User: The target is bacterial integration host factor subunit alpha.

Target sequence: MTLTKAHIVEALFAQNIFTKPESAQIIDTLFELIKQSLQNGEEVLIRGFGKFSVREKQGRRGRNPQTGEQMTLAPRKVVTYKCSNVLRAGMNGRDE

Starting antibody Fv: VH: EVKLLESGPGLVAPSESLSITCTISGFLNIFSEVSWIRQPPGKGLEWLGVIPVLNFKRFNSLFKSRLSITRDNSKSQVFLEMDSLQTDDTAMYYCAKADLDIPIAYWGQGTSVTVSS VL: EIVMTQSPKFMSTSIGDRVNITCKATQNIGMFLTWYQQKPGQSPQALIFLASNRNTGVPARFTGSGSGTDFTLTINNVKSEDLADYFCLQHYNGLRTFGSGTKLEIK

In silico complex, binder last:
Amino acid sequence: MTLTKAHIVEALFAQNIFTKPESAQIIDTLFELIKQSLQNGEEVLIRGFGKFSVREKQGRRGRNPQTGEQMTLAPRKVVTYKCSNVLRAGMNGRDE
Amino acid sequence: EVKLLESGPGLVAPSESLSITCTISGFLNIFSEVSWIRQPPGKGLEWLGVIPVLNFKRFNSLFKSRLSITRDNSKSQVFLEMDSLQTDDTAMYYCAKADLDIPIAYWGQGTSVTVSS
Amino acid sequence: EIVMTQSPKFMSTSIGDRVNITCKATQNIGMFLTWYQQKPGQSPQALIFLASNRNTGVPARFTGSGSGTDFTLTINNVKSEDLADYFCLQHYNGLRTFGSGTKLEIK
């Protein structure tokens, strides 16, 4: 089963601390903060989980498929993720 | 490149308060984690506390009643305040930023604080 | 409260020697231990993280071992630039405690 945002909201709601609308808003706000940080070129660091970074991919030459003329593909920003060693160890079944 | 610089008063009278500013190059955002550490002259390292993501601050129990850690992300600054200083609070004070697997990864150069009459 | 007992407090050694520095925790901290080096007049720098992983730029002659309660930093083939204070740091469950430190001198 794929974990979805709805599953995360339900799990937070199940803690009996917040209403369901409050739980949804908390989770929405978390992801909005992550998106805003990445849009600003800043890292998102979540210790024990991973680190999200923004990198710029170099522009490169390509070809217009309609005309065959050379064209330059624009630089683009990409988000990369580095898994923490703690999480990687857990994924591989290491007990220690 | 991550650089941290502490700025403090140098000299503090006994029973007075200490305020130190940590200025961080690059960025400081709500996901950044910053710790404060001190080192008395000729002695070891003492962890004072941390301001982590979402401001769920944690402090060394020995200092908890006297410490406040706050931040201003728009200025890329973290602030340490300590009350009721005594002479044994004389130390080098450091701020440090976490990286993924290292909770105290990038250290400032430190600022010396002397508590003396 | 987790107490870290670090030994020895002081060690004098010769270039080329092998040095062991130990930290013992009062409770199981898993692998959540980082080793630091502080050269004279400098801020500390992380050497080994999560008990056994070398930080970027750290020479292979530095190794970390152990888990749970007993941890060892080993310096093989000691060099003159290894003159420093060494500290362990436990960071289990959001708490952080430094060991008392080891002063390494080269003779």

Reply: All structures and binding effects here are model predictions, so experiments might show something different.

User: Numbering sequentially along each chain, with H: for heavy, L: for light and no prefix for the target, what do H:Asn55Asp, L:Met31Asn and L:His91Tyr do?

Reply: H:Asn55 has no steady contact, while L:Met31 grazes Glu96 and L:His91 grazes Arg47. The variant is predicted to bind far more weakly. It has no reliable placement on the target, and such marginal contacts do not explain why.

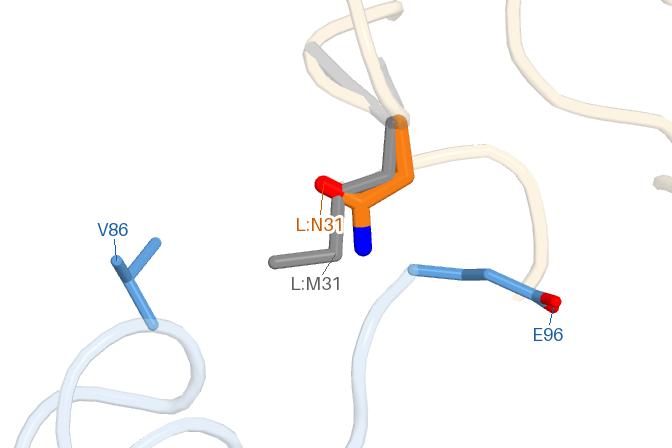
L:Met31Asn near Val86 and Glu96, with the old side chain gray, the new one orange and target residues blue. Dashes in these pictures mark polar contacts in a single prediction; the text follows the consensus of the predictions, so the two can differ.

User: What about H:Asp101Ser, H:Pro103Val and L:Phe32His?

Reply: H:Asp101 hydrogen-bonds to Asn85 and its backbone, H:Pro103 brushes Arg47, and L:Phe32 rests against Val86. These substitutions are expected to reduce affinity sharply, leaving the binding mode uncertain. Serine may be too short for aspartate's bonds, though the other changes could matter too.

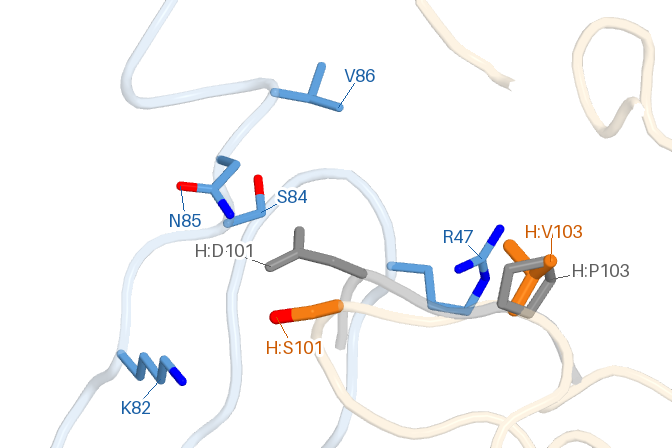
H:Asp101Ser and H:Pro103Val with Arg47, Ser84, Asn85 and Val86.

User: And H:Phe31Ile with L:Phe49Lys?

Reply: H:Phe31 lies against Leu33, Ile34, Ser37 and Val44, and the framework residue L:Phe49 just reaches Asn85. Much weaker binding is predicted, with no dependable pose. Isoleucine may cover that largely hydrophobic patch less well than a ring.

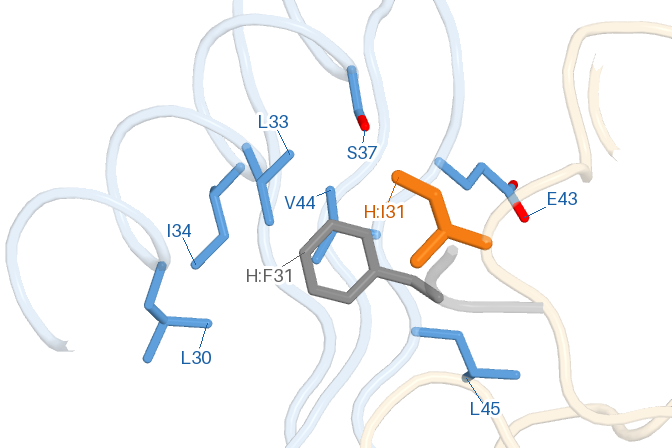
H:Phe31Ile with Leu33, Ile34, Ser37 and Val44.

User: How does H:Phe31Trp fare with L:Leu50Gly?

Reply: H:Phe31 covers that same patch, and L:Leu50 contacts Val86. The pair is predicted to bind more weakly, so the starting design remains the baseline. No pose is trustworthy, and this round cannot separate the two effects.

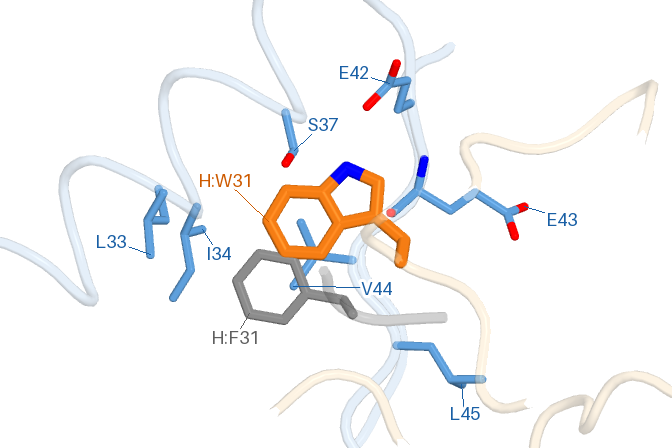
H:Phe31Trp with Leu33, Ile34, Ser37 and Val44.

User: What if H:Phe31Trp comes with L:Asn53Phe and L:Asn93Ser?

Reply: Of the old residues, only H:Phe31 has steady contacts, around Leu33 and Val44. This variant is predicted to bind more tightly and becomes the baseline. H:Trp31 keeps the hydrophobic contacts, reaches Leu30 and hydrogen-bonds to Ser37. L:Phe53 settles against Asn85, while L:Ser93 stays clear. Tryptophan's broad ring and NH donor plausibly suit a greasy patch with a polar edge, but the credit belongs to the set.

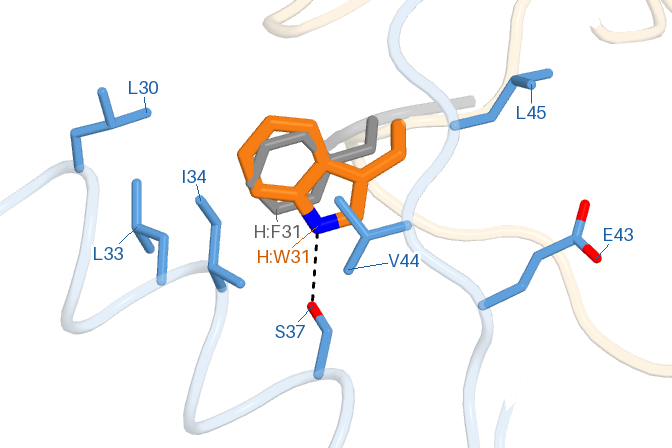
H:Phe31Trp with Leu30, Leu33, Ile34, Ser37 and Val44.

User: What happens with H:Leu100Arg, L:Phe32Tyr and L:Phe49Tyr?

Reply: H:Leu100, in CDR-H3, nestles among Leu45, Gly50, Lys51, Lys82 and Ser84. L:Phe32 touches Val86, and L:Phe49 touches Asn85. A large drop in affinity is expected, and the pose becomes unreliable. Arginine would bring positive charge beside the lysines, one possible cause.

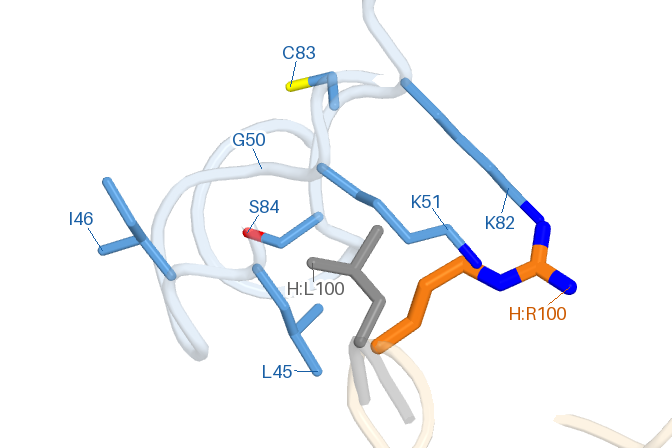
H:Leu100Arg with Leu45, Gly50, Lys51, Lys82 and Ser84.

User: And H:Asn29Asp with H:Leu100Asn?

Reply: H:Asn29 hydrogen-bonds to Glu42 and the Glu43 backbone, while H:Leu100 fills the site by Leu45. This pair is predicted to bind much more weakly, without a clear pose. Aspartate could repel the glutamates, and asparagine gives up leucine's nonpolar surface.

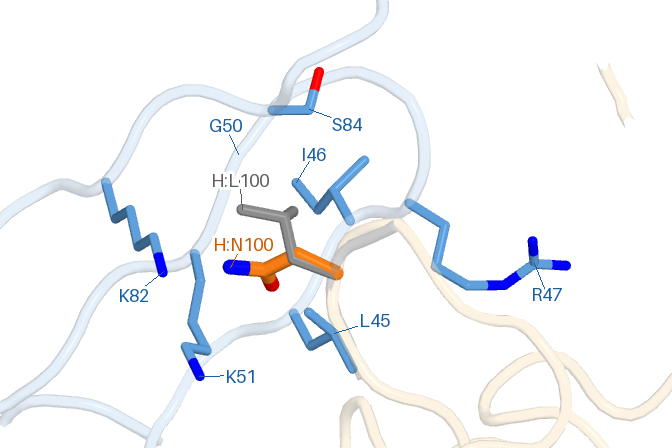
H:Leu100Asn with Leu45, Gly50, Lys51 and Lys82.

User: What do H:Asn29Arg, H:Asp101Phe and L:Phe49Trp give?

Reply: H:Asn29 bonds to Glu42 and Glu43, H:Asp101 bonds to Asn85, and L:Phe49 leans on Asn85. Together the substitutions are expected to reduce affinity greatly, with no credible placement. Arginine might complement the glutamates, but phenylalanine cannot replace aspartate's hydrogen bonds, and two enlarged side chains may crowd Asn85.

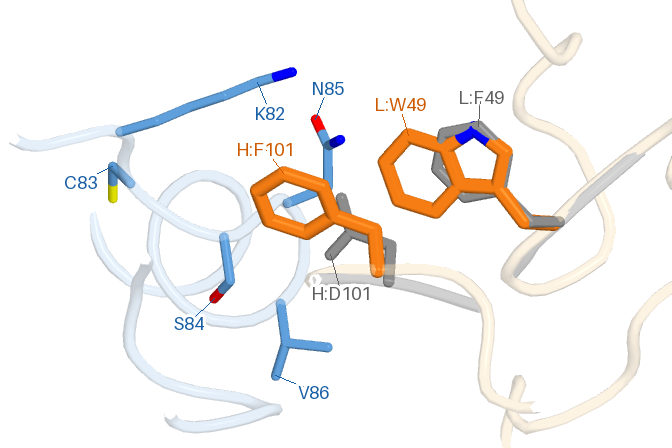
H:Asp101Phe and L:Phe49Trp with Ser84, Asn85 and Val86.

User: How about H:Phe27Leu and H:Asn29Leu?

Reply: Both old residues meet Glu42 and Glu43, H:Phe27 by packing and H:Asn29 by hydrogen bonding. The prediction is far weaker binding and an unresolved pose. Leucines offer neither a flat ring nor an amide, which this polar loop may prefer.

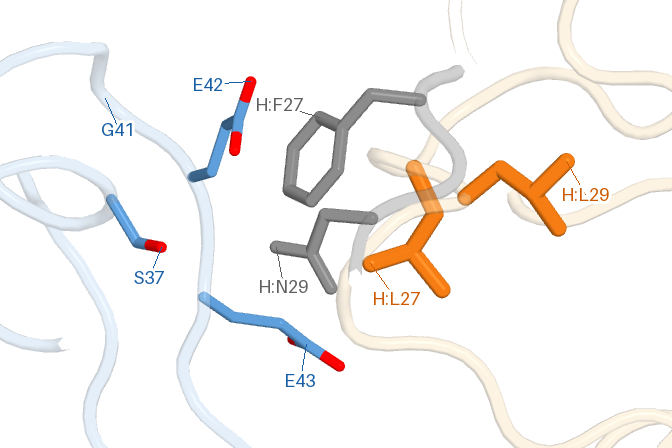
H:Phe27Leu and H:Asn29Leu with Glu42 and Glu43.

User: And H:Trp31Val with H:Ala98Val?

Reply: H:Trp31 spans Leu30, Leu33, Ile34 and Val44 and bonds to Ser37, whereas H:Ala98 only skims Leu45 and Arg47. Affinity is expected to fall steeply, and no pose is convincing. As with isoleucine, a smaller branched residue may leave the patch underfilled, though neither is tried alone.

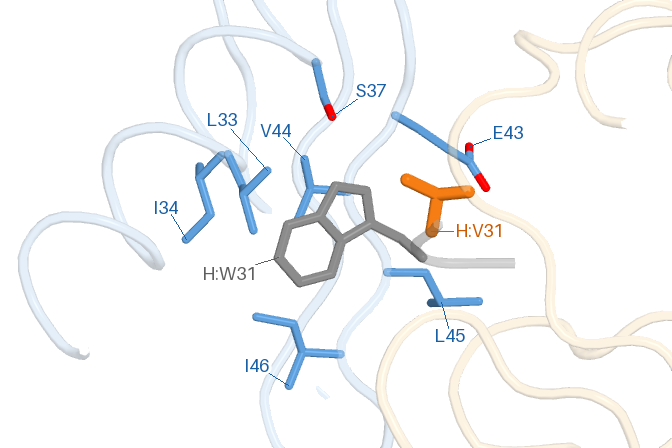
H:Trp31Val with Leu33, Ile34, Ser37 and Val44.

User: What about L:Leu50Gly with L:Arg96Phe?

Reply: L:Leu50 contacts Asn85 and Val86, and L:Arg96 sits near the like-charged Arg47. The pair is expected to enhance affinity, and both substitutions join the baseline. L:Gly50 grazes Arg94 and L:Phe96 grazes Arg47. H:Leu100 gains a backbone hydrogen bond with Gly48, while H:Asp101 adds contact with Ser84 and a bond to the Val86 backbone. H:Asn29 loses its bond to Glu42, and H:Asp99 its salt bridge with Lys51.

Relieving charge repulsion may let CDR-H3 seat better. L:Leu50Gly and H:Phe31Trp fared poorly as a pair earlier, yet both are now present, so their company evidently matters.

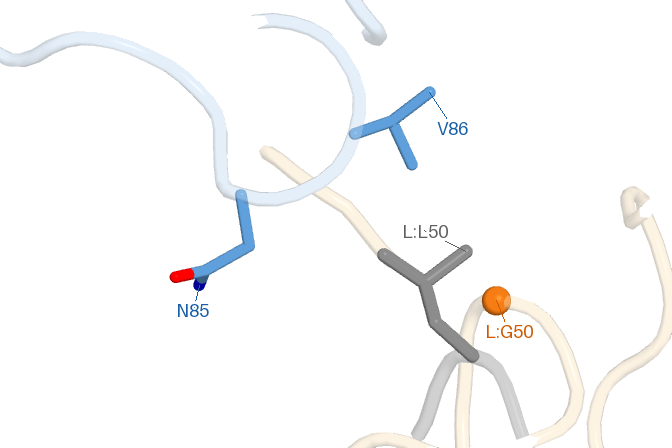
L:Leu50Gly with Asn85 and Val86.

User: What comes of H:Leu54Asn and H:Asp101Phe?

Reply: H:Leu54 lightly touches Leu33, and H:Asp101 lies along Ser84 to Val86, bonding to side chain and backbone. The variant is predicted to bind far more weakly, with its placement in doubt. Losing those hydrogen bonds is again a likely contributor.

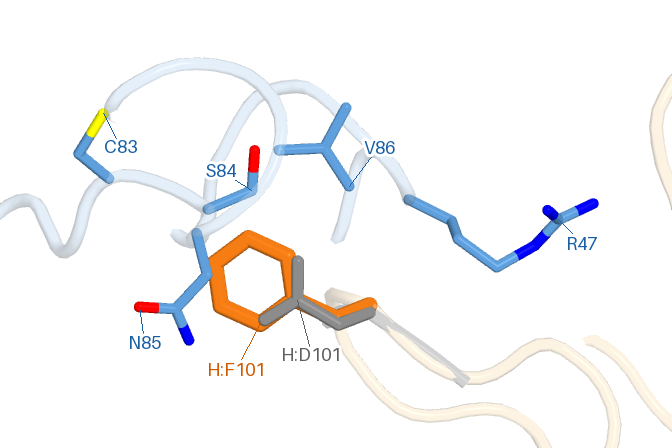
H:Asp101Phe with Ser84, Asn85 and Val86.

User: And H:Asp99Thr with H:Asp101Gln?

Reply: H:Asp99 now only brushes Leu45 and Arg47, while H:Asp101 holds Asn85 and Val86. These are expected to reduce affinity heavily, and no firm pose emerges. Glutamine can hydrogen-bond, but it is longer and neutral, and the pair removes negative charge facing a basic surface.

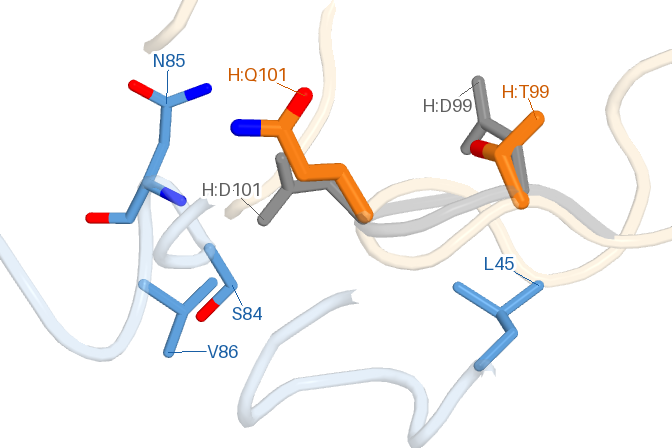
H:Asp99Thr and H:Asp101Gln with Leu45, Ser84, Asn85 and Val86.

User: How do H:Leu100Ile and L:Met31Phe compare?

Reply: H:Leu100 occupies the site between Leu45 and the lysines, with its backbone bonded to Gly48. L:Met31 skims Val86 and Arg94. Tighter binding is predicted, making this the baseline. H:Ile100 preserves leucine's contacts, and L:Phe31 lies against Arg94. H:Asp101 trades its bond to the Asn85 side chain for one to Ser84, and both it and L:Phe53 gain packing against Val86. An aromatic face beside arginine could help, although isoleucine's different shape may also contribute.

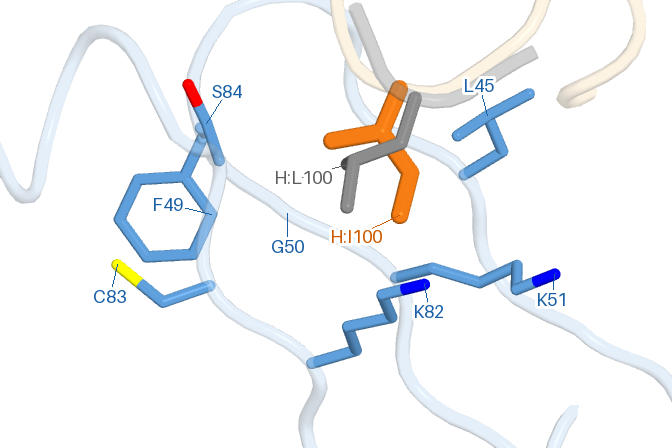
H:Leu100Ile with Leu45, Gly50, Lys51, Lys82 and Ser84.

User: What about H:Val53Pro and H:Ile104Met?

Reply: H:Val53 has a faint contact with Leu45, and H:Ile104 has no steady partner. The variant is predicted to bind more tightly, so both carry forward. The new residues touch no more than the old ones. Elsewhere, H:Glu33 gains packing against Arg47, H:Arg58 is no longer close to that like charge, and H:Trp31 loses a contact with Leu45. The benefit may be indirect, through loop shape.

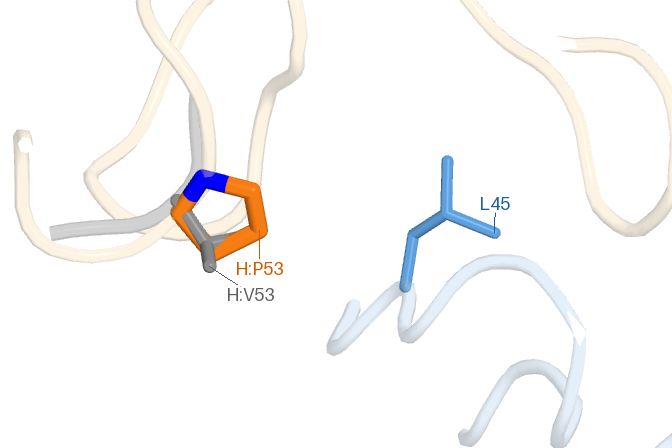
H:Val53Pro with Leu45.

User: And L:Leu33Val with L:Gly94Pro?

Reply: Neither old residue steadily contacts the target. Predicted affinity is essentially unchanged, and the baseline stays. The replacements also stay clear, which may explain the indifference, though H:Phe27 loses contact with Glu43.

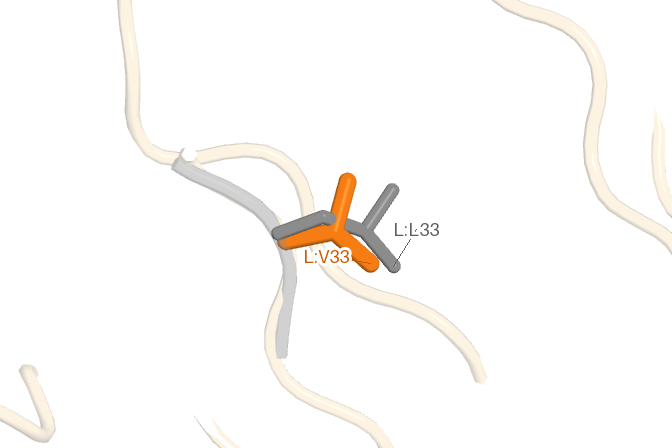
L:Leu33Val, with no target residue close enough to draw.

User: What do H:Asp99Val and H:Ile100His do?

Reply: H:Asp99 grazes Leu45, Arg47 and Lys51, and H:Ile100 fills the site by Leu45 and Gly50. The pair is predicted to bind much more weakly and lacks a reliable pose. Histidine, like arginine and asparagine, may be too polar here, and losing the neighboring acid could add to the cost.

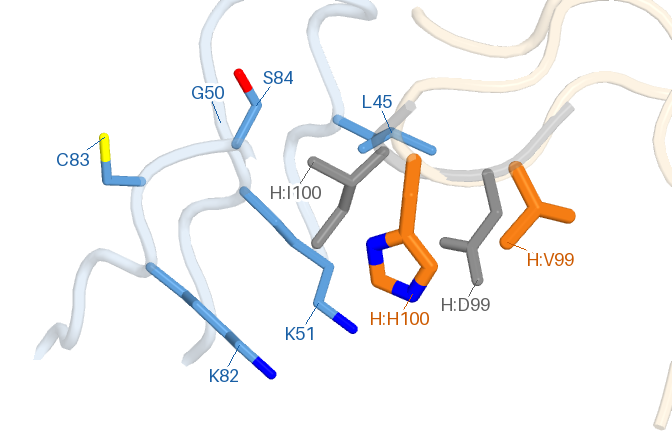
H:Asp99Val and H:Ile100His with Leu45, Gly50, Lys51 and Lys82.

User: And L:Gly94Pro with L:Leu95Glu?

Reply: Both CDR-L3 residues lack steady target contacts. Affinity is expected to stay about the same, so neither substitution is kept. The new residues remain out of contact too. H:Arg58 returns near Arg47 and H:Glu33 loses its packing there, which cautions against crediting those shifts for the earlier gain.

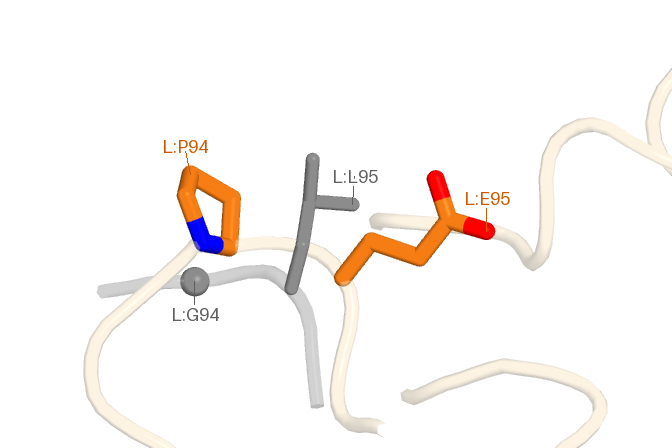
L:Gly94Pro and L:Leu95Glu, with no target residue close enough to draw.

User: Which design comes out best, and what does this target want?

Reply: The best carries H:Phe31Trp, H:Val53Pro, H:Leu100Ile, H:Ile104Met, L:Met31Phe, L:Leu50Gly, L:Asn53Phe, L:Asn93Ser and L:Arg96Phe. It is predicted to bind far more tightly than the start, with moderate confidence in the interface.

Its sequence: VH: EVKLLESGPGLVAPSESLSITCTISGFLNIWSEVSWIRQPPGKGLEWLGVIPPLNFKRFNSLFKSRLSITRDNSKSQVFLEMDSLQTDDTAMYYCAKADIDIPMAYWGQGTSVTVSS VL: EIVMTQSPKFMSTSIGDRVNITCKATQNIGFFLTWYQQKPGQSPQALIFGASFRNTGVPARFTGSGSGTDFTLTINNVKSEDLADYFCLQHYSGLFTFGSGTKLEIK

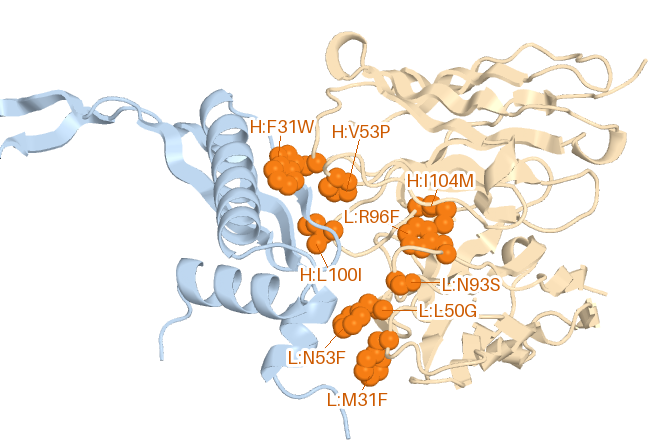
The final complex, with the target pale blue, the binder pale orange and side chains that differ from the start as orange spheres.

Although no substitution is tested alone, the predictions favor three heavy-chain anchors. These are a large aromatic at H:31 over Leu30, Leu33, Ile34 and Val44, isoleucine or leucine at H:100 beside Leu45 and Gly50, and aspartate at H:101 to hydrogen-bond with Ser84 and the Asn85 backbone.

Around them, they favor H:Phe27 and H:Asn29 at the Glu42–Glu43 loop, and H:Glu33 in a salt bridge with Arg47, which L:His91 also hydrogen-bonds. Aromatics at L:31, L:49 and L:53 together cover Asn85, Val86, Ala89 and Arg94, while the L:Gly50 backbone and L:Ser52 bond to Arg94.

The predictions argue against small branched residues at H:31, polar or positive ones at H:100, replacing H:Asp101 and, more tentatively, positive charge at L:96 facing Arg47.